# Redesigning a nanobody against a carboxypeptidase-like regulatory domain

The surface this nanobody covers is largely hydrophobic: a proline and phenylalanine side by side, a loop carrying isoleucine and tyrosine, and a stretch near the C-terminus, with charged residues at the edges. It belongs to a carboxypeptidase-like regulatory domain-containing protein from Cytophagaceae. All structures and outcomes here are computed predictions, and none has been measured in the lab.

Target: MFAFIVPVAKRMLFRLLPLAFLLTVHNISAQPIYSITGKVTDAQTGEGIPFASIALKGKSVGTQSDFDGNYKLTVQTLADSLVTSSIGYITSRKPVSIVAQQTINIQLSASAQQLKEVIVRTRG

Starting nanobody: EVQLVESGGGLVQAGESLRLSCAASGSTSGIVFMGWYRQPPGKQREGVAAINVQDNIAYAESVKGRFAISKANAKNTVYLQMNSLRPEDTAVYYCKVRVLIIPYWGQGTQVTVSS

Here is the predicted structure of the unmutated complex.
């Protein structure tokens, strides 16, 4: 009678222990979360801009766009605006809403200096 | 005008390594981005690895730990070291170089990895 009860309790305890560890790890990493996603593109060509810097104004938190211009910024604290920059482009500032998830697509325009240099190179 | 010369592709067995090179010449003042893209058979072109003028590096998740990008600024050359190659790495590999805001693409080099 004792051996029959002890094996059953031991099996339940083993199954509960792995679940408890998994749940603890997931809960710690999941709170609190704000998500900003979108795509950074060249305003004239529509082409995705890789390596664009996307950051919350006044914060040291940000991300970079991927090879297609897509980005995802996951943070615990929001700011008033999202600052996006890339070499050769005018820095973009977009307002950020206080919501759990939002999409902000960003079109970057070439700076005046870069437009002059592009005209010269495409004609040469 | 910018010309790109790609080299280093070929046929190899799984687990072997290849090194791709892409040299940019011509009006190369203002290179801000150099990278590698690939087009697997029957699939869309995808990014593999890239390096910018500030030495920020990005890799596709599928190649992290196996591929390494580097550049030689004096030669305007970007390299892709491809280690531990797999059959799913089979693709035409394209060099992309952005000068200011103008993108330039190589003609591509075939990489084939047999099992």
């Amino acid at each position: 009678m004792f051996a029959f009860i002890v094996p059953v309790a031991k099996r339940m305890l083993f199954r509960l222990l792995p679940l408890a560890f998994l749940l603890t790890v997931h809960n710690i990493s999941a709170q609190p979360i704000y998500s900003i996603t979108g795509k950074v593109t060249d305003a004239q060509t529509g082409e995705g801009i890789p390596f664009a810097s996307i950051a919350l104004k006044g914060k040291s938190v940000g991300t970079q766009s991927d090879f297609d211009g897509n980005y995802k910024l996951t943070v615990q604290t929001l700011a008033d605006s999202l600052v996006t920059s890339s070499i050769g482009y005018i820095t973009s500032r977009k307002p950020v809403s206080i919501v759990a998830q939002q999409t902000i697509n960003i079109q970057l325009s070439a700076s005046a200096q870069q437009l002059k240099e592009v005209i010269v190179r495409t004609r040469g | 005008e910018v010309q790109l010369v790609e080299s280093g592709g070929g046929l190899v067995q799984a687990g072997e390594s290849l090194r791709l090179s892409c040299a940019a010449s011509g009006s190369t003042s203002g290179i801000v981005f150099m990278g590698w893209y690939r087009q697997p058979p029957g699939k869309q072109r995808e990014g593999v690895a890239a390096i910018n003028v500030q030495d920020n590096i990005a890799y596709a998740e599928s190649v992290k730990g196996r591929f390494a990008i580097s550049k030689a600024n004096a030669k305007n050359t970007v390299y892709l070291q491809m280690n531990s190659l797999r059959p799913e790495d089979t693709a035409v590999y394209y060099c992309k170089v952005r000068v200011l805001i103008i993108p330039y693409w190589g003609q591509g080099t075939q990489v084939t990895v047999s099992s």

Numbering runs sequentially along each chain, without an antibody scheme. The binder's three recognition loops all take part: CDR1 reaches the target's Pro50, Phe51, Ile87 and Arg121, CDR2 gathers around Phe51, and CDR3 meets Glu47, Tyr89 and the region around Val118. Edits are always to the binder, and each design is compared with the best so far, the incumbent.

1. The first design changes Ile101 to Thr in CDR3, where isoleucine rests against the target's Tyr89 and Val118. The edit leaves a stronger predicted binder and carries forward. Threonine sits against the target's Gly88, Tyr89 and Ala110, while binder Leu100 picks up Leu115 and Val118. Some contacts go, including binder Ser29's hydrogen bond to target Arg121. The shorter side chain probably lets the loop seat more comfortably.

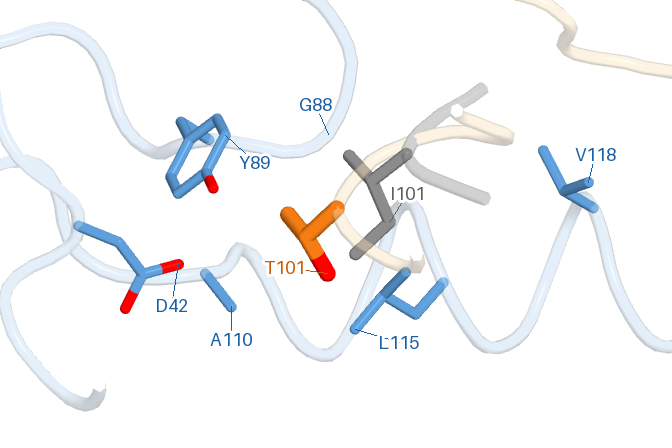
Ile101 to Thr near target Gly88, Tyr89 and Ala110, with the old side chain gray, the new one orange and target residues blue. Here and below, any dashes link polar atoms that lie close in one sampled model; some don't hold up in repeat predictions, and the text doesn't count them.

2. Val32 to Leu, Tyr59 to Glu and Thr101 to Pro come together. On the target, Val32 contacts Ile87, Tyr59 grazes Phe67, and Thr101 lies against Gly88, Tyr89 and Ala110. Predicted binding decreases, and the incumbent stays. The binder shifts: Leu32 only brushes Ile87, and Pro101 leaves threonine's site to skim the target's Gln44. Proline's rigid backbone may distort CDR3, though the other edits could share the blame.

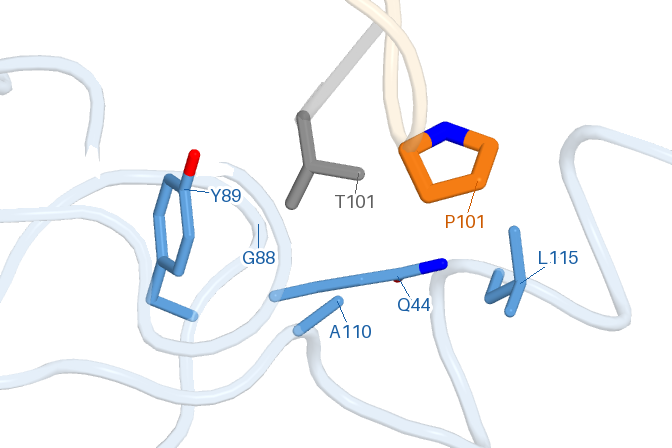
Thr101 to Pro, with target Gln44, Gly88, Tyr89 and Ala110.

3. Ser29 to His alters a CDR1 residue in faint contact with the target's Val118 and Thr122. The mutant should bind about as well as the incumbent, which remains. Histidine leans on both residues and on target Arg121, to which it also hydrogen bonds. These additions bring no clear gain, perhaps because this edge contributes little.

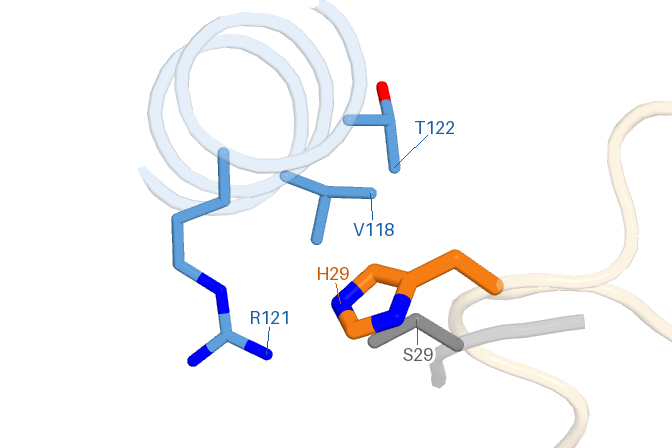
Ser29 to His, with target Val118, Arg121 and Thr122.

4. This design combines Phe33 to Met, Leu100 to Met and Thr101 to Glu. Phe33 covers the target's Pro50 and Phe51, Leu100 meets Gly88, Leu115 and Val118, and Thr101 occupies the site beside Tyr89. From what the model says, the trio likely diminishes binding, and it is dropped. Met33 keeps only Phe51, Met100 lets go of the target's helix, and Glu101 loses Gly88. Thinner packing and a charge on a mostly nonpolar patch are both plausible causes.

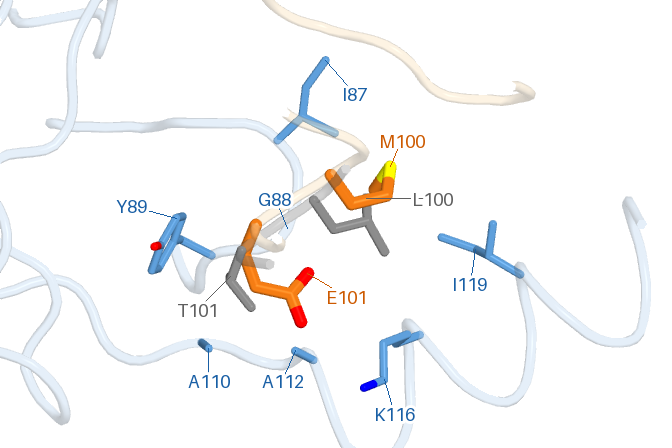
Thr101 to Glu and Leu100 to Met, with target Ile87, Gly88, Tyr89 and Ala110.

5. Next come Phe33 to Lys, Asn52 to Ser and Thr101 to Tyr. Phe33 and CDR2's Asn52 both touch the target's Phe51, while Thr101 adjoins Tyr89. The edits leave a much weaker predicted binder, so the incumbent holds. The model cannot place this nanobody reliably, leaving no contacts to interpret. Tyrosine may be too bulky for its site, or lysine may be unwelcome beside the target's ring.

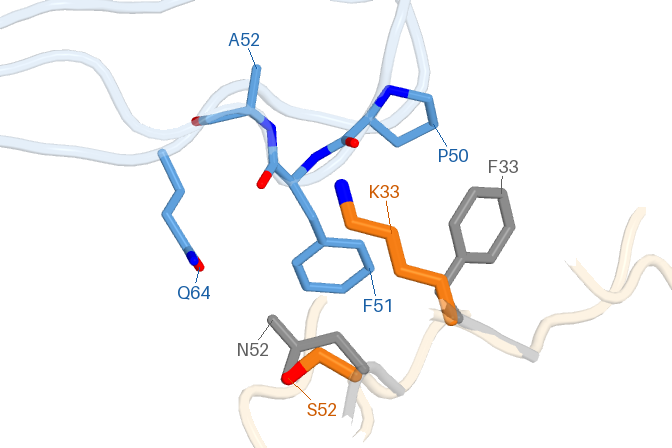
Phe33 to Lys and Asn52 to Ser, overlaid on the incumbent's pose near target Pro50, Phe51 and Gln64.

6. Three CDR2 neighbors change: Asn56 to Asp, Ile57 to Thr and Ala58 to Met. Asn56 touches the target's Phe51 and hydrogen bonds to Gln64, Ile57 grazes Phe51, and Ala58 contacts Phe51 and Phe67. Predicted binding increases sharply, and all three edits carry forward. Asp56 and Thr57 keep their predecessors' contacts, while Met58 extends to target Asp66 as well as both rings. Methionine's long, flexible chain plausibly fills space that alanine leaves empty, although its effect is not isolated.

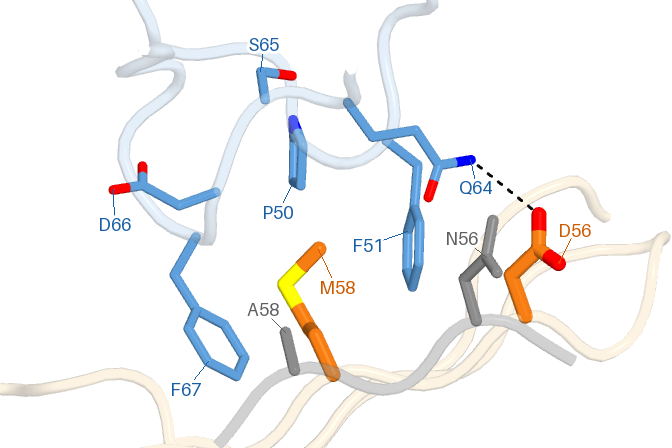
Ala58 to Met and Asn56 to Asp, with target Phe51, Gln64, Asp66 and Phe67.

7. Val53 to Pro replaces a CDR2 residue that just reaches the target's Ile87. The mutant should bind about as avidly as the incumbent, and valine stays. Proline makes no lasting contact with the target, which suggests that valine's light touch is worth little.

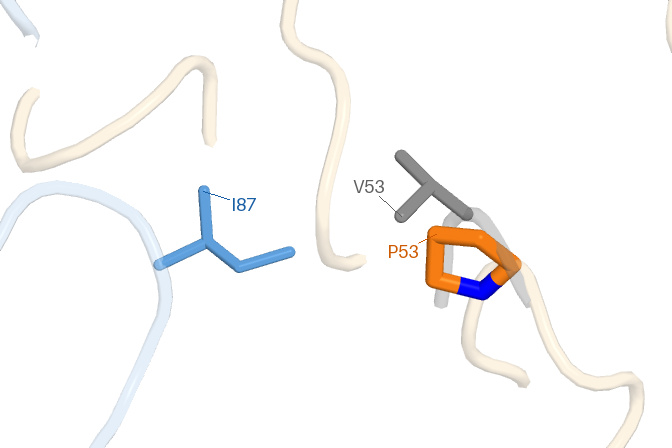
Val53 to Pro, with target Ile87.

8. Here the edits are Thr28 to Ile, Val53 to Asn and Asp56 to Asn. Thr28, in CDR1, stands clear of the target, Val53 brushes its Ile87, and Asp56 engages its Phe51 and Gln64. According to the model, the set likely has little effect on binding, and none of it is kept. Ile28 stays clear, Asn53 still brushes Ile87, and Asn56 loosens, losing the hydrogen bond. The charge at 56 therefore seems dispensable.

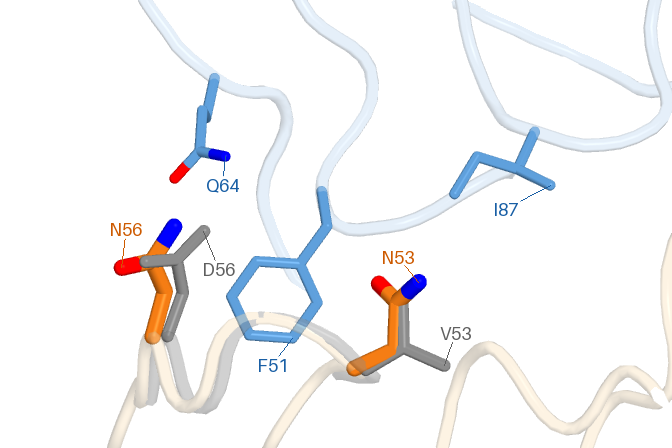
Asp56 to Asn and Val53 to Asn, with target Phe51, Gln64 and Ile87.

9. Ile51 to Asn, Asn52 to Arg and Tyr59 to Arg all fall in CDR2. Binder Ile51 skims the target's Phe51, Asn52 presses on it, and Tyr59 grazes Phe67. The edits leave a weaker predicted binder and are set aside. Arg52 stays on Phe51 and adds a hydrogen bond to its backbone, but binder Arg98 loses one to target Ser86. Arginine may crowd the site, or a polar residue at 51 may unsettle the loop.

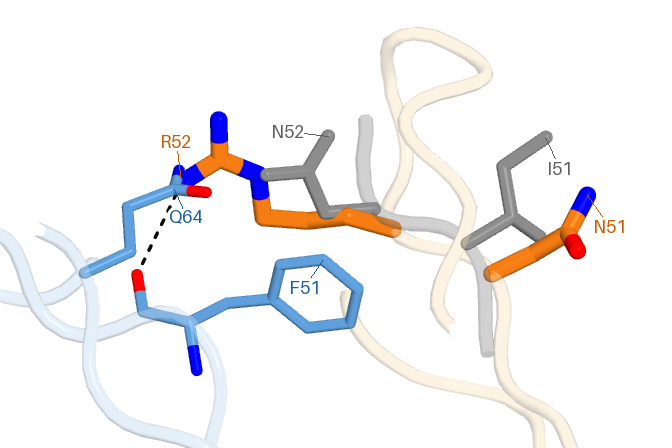
Asn52 to Arg and Ile51 to Asn, with target Phe51 and Gln64.

10. This design makes Val32 to Met, Asp56 to Ser and Thr101 to Ser. The old residues contact the target's Ile87, its Phe51 and Gln64, and the Tyr89 site, respectively. Predicted binding shows no clear change, so the incumbent stands. Met32 adds target Val118, Ser56 gives up the Gln64 hydrogen bond, and Ser101 sits loosely. Binder Lys96 also forms a salt bridge with target Glu47. Gains and losses may simply cancel.

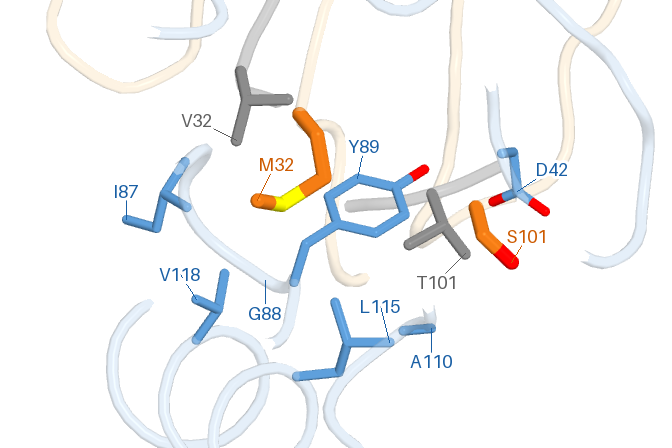
Thr101 to Ser and Val32 to Met, with target Ile87, Tyr89, Ala110 and Val118.

11. Ser29 to Tyr joins Ile51 to Leu and Asn52 to Ile. Ser29 lightly meets the target's Thr122, Ile51 skims its Phe51, and Asn52 rests on that ring. The mutant should bind less avidly than the incumbent and is discarded. Tyr29 settles on Thr122 and Ile52 keeps Phe51, but Leu51 drifts away, and binder Phe33 and Ala50 both lose the ring. The CDR2 edits may disturb the fit around it.

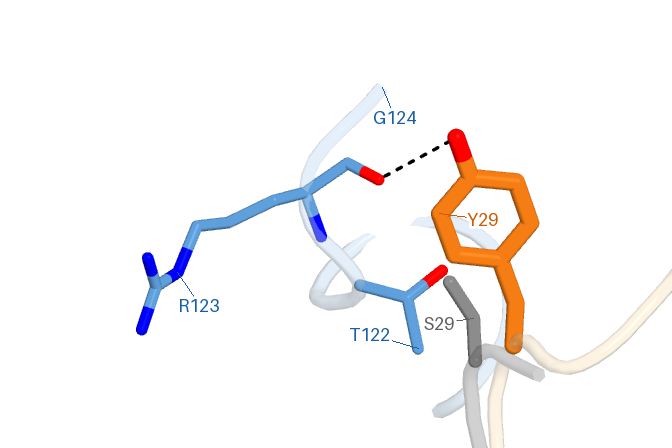
Ser29 to Tyr, with target Thr122, Arg123 and Gly124.

12. The edits are Phe33 to Glu, Asn52 to Ser and Thr101 to Val. Phe33 lies over the target's Pro50 and Phe51, Asn52 touches Phe51, and Thr101 meets Gly88, Tyr89 and Ala110. From what the model says, the combination likely enhances binding, and it becomes the incumbent. Each new residue keeps the same partners, while binder Arg98 trades a backbone hydrogen bond with target Ile87 for one with Pro50. Valine offers threonine's shape without the hydroxyl, which may suit this nonpolar site, and glutamate might help position Arg98.

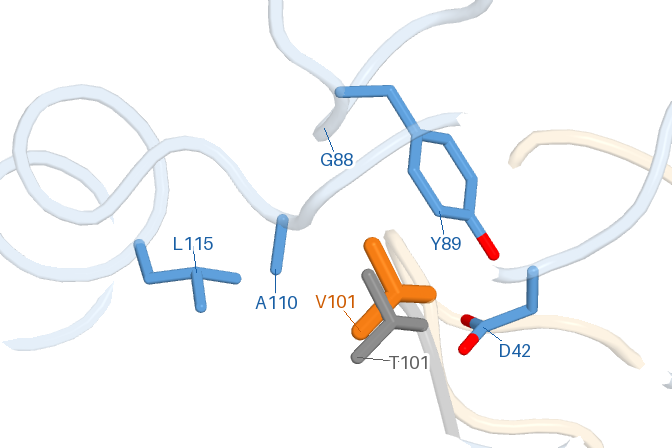
Thr101 to Val, with target Gly88, Tyr89 and Ala110.

13. Arg98 to Met changes the CDR3 residue that hydrogen bonds to the backbone of the target's Pro50. The edit leaves a far weaker predicted binder, so arginine stays. Methionine finds no stable contact. It has length but lacks arginine's charge and hydrogen bond donors, which probably anchor the loop to exposed oxygen atoms on the target.

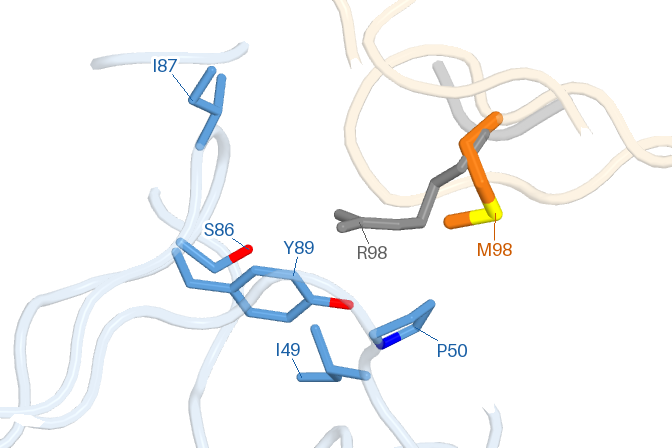
Arg98 to Met, with target Pro50, Ser86, Ile87 and Tyr89.

14. Val32 to Thr, Ser52 to Thr and Tyr59 to Gln come next. Val32 contacts the target's Ile87, Ser52 its Phe51, and Tyr59 the fringe of Phe67. Predicted binding falls, and the incumbent is retained. The replacements keep those partners, but binder Asp56 and Arg98 lose their hydrogen bonds, and Leu100 slips off target Gly88. A hydroxyl against Ile87 or a branch beside Phe51 could nudge the interface out of line.

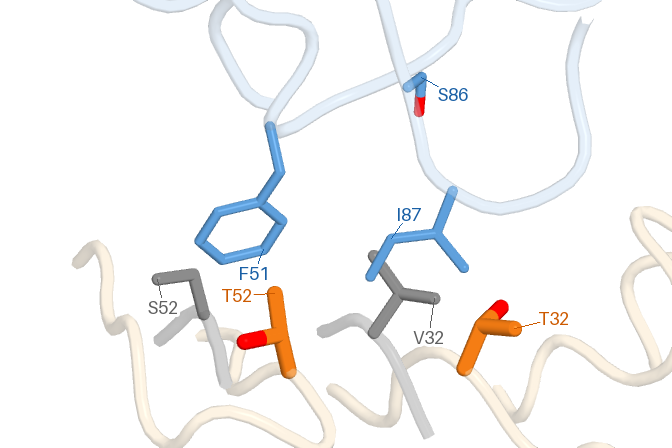
Val32 to Thr and Ser52 to Thr, with target Phe51, Ser86 and Ile87.

15. Glu33 to Leu swaps the CDR1 side chain lying against the target's Pro50 and Phe51. The mutant should bind less tightly than the incumbent, so glutamate remains. Leucine touches the same pair, but binder Arg98 switches from the target's Pro50 back to Ile87, and binder Ala50 and Leu100 lose Phe67 and Gly88. Despite its hydrophobic neighbors, this position seems to benefit from an acid, perhaps by steadying Arg98.

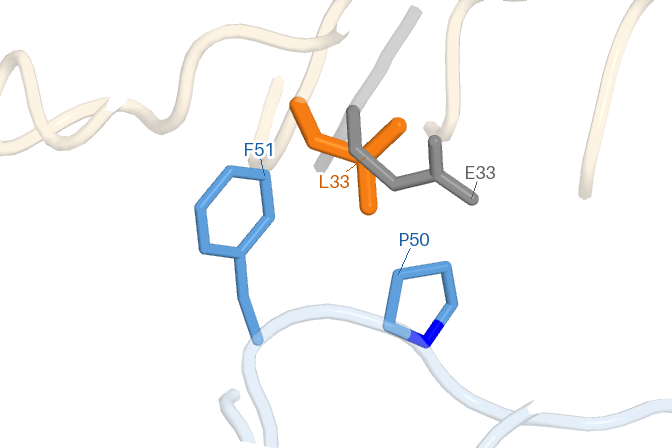
Glu33 to Leu, with target Pro50 and Phe51.

16. This design combines Ile51 to Leu, Ser52 to Gly and Pro103 to Ile. Ile51 skims the target's Phe51, Ser52 rests on it, and CDR3's Pro103 has no consistent partner. By the model's account, the edits likely reduce binding, and they are not kept. Ile103 reaches target Glu47, but Gly52 hardly meets Phe51, and binder Leu100 loses Gly88 and Val118. Removing a side chain and a proline may loosen both loops.

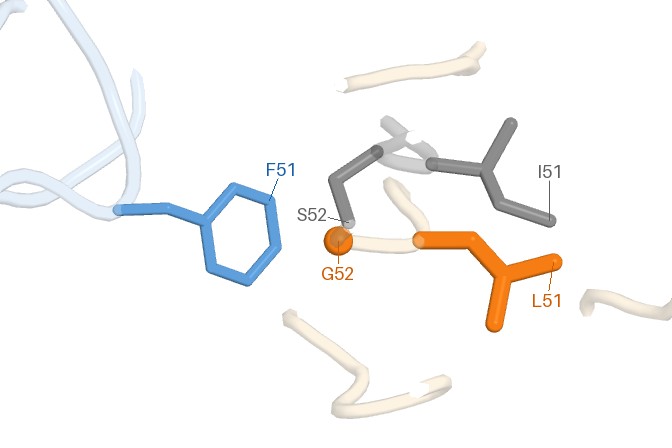
Ser52 to Gly and Ile51 to Leu, with target Phe51.

17. Ser52 to Asn restores the starting residue at a position touching the target's Phe51. The edit leaves an about equally good predicted binder, and serine stays. Asparagine also rests on the ring. Binder Arg98 loses its hydrogen bond to target Pro50 without evident cost, so that particular bond seems optional. The gain in design 12 probably comes from Glu33, Val101 or both.

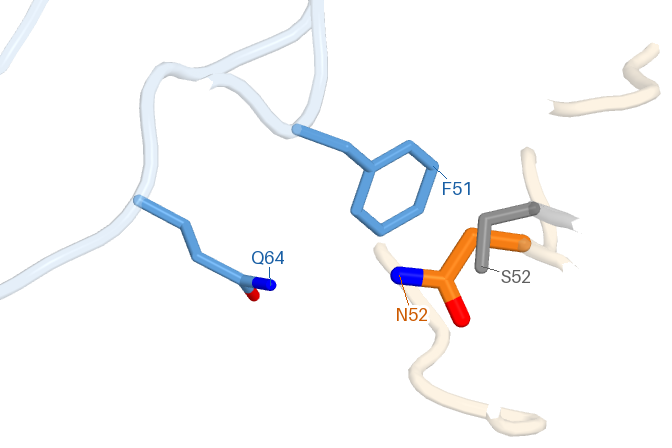
Ser52 to Asn, with target Phe51 and Gln64.

The best overall is design 12, which has a confidently modelled interface and is predicted to bind far better than the start. It carries Phe33 to Glu, Asn52 to Ser, Asn56 to Asp, Ile57 to Thr, Ala58 to Met and Ile101 to Val.

Final nanobody: EVQLVESGGGLVQAGESLRLSCAASGSTSGIVEMGWYRQPPGKQREGVAAISVQDDTMYAESVKGRFAISKANAKNTVYLQMNSLRPEDTAVYYCKVRVLVIPYWGQGTQVTVSS

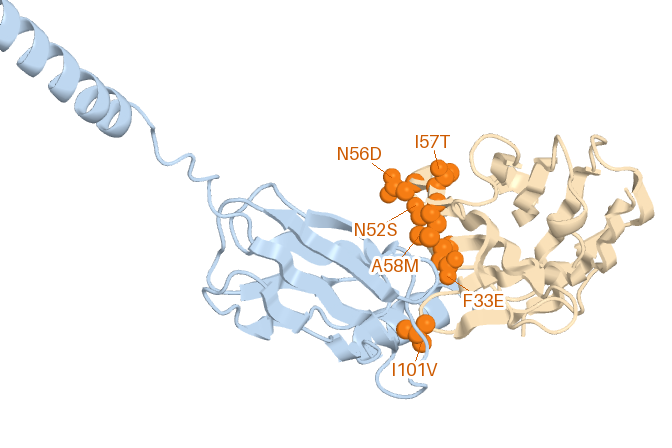
The whole final complex, with the target pale blue, the binder pale orange and side chains that differ from the start as orange spheres.

The predictions favor a binder that surrounds the target's Phe51 and Phe67. Binder Met58 and Ala50 touch both rings, framework Tyr37 adds Phe67, and a compact polar residue, serine or asparagine, suits position 52. Glutamate beats leucine at 33, while 56 appears tolerant.

In CDR3, the predictions favor arginine at 98 for hydrogen bonding, leucine at 100 against the target's Leu115 and Val118, and a small branched residue, valine or threonine, at 101 beside Tyr89. Binder Val32 supplies a nonpolar partner for target Ile87.

The clearest thing to avoid is trading Arg98 for a nonpolar residue. Proline, glutamate or tyrosine at 101, and replacements for binder Ile51 or Tyr59, appear only in designs predicted to be weaker, though always alongside other edits. Extra contacts from binder position 29, at the rim, bring no predicted reward.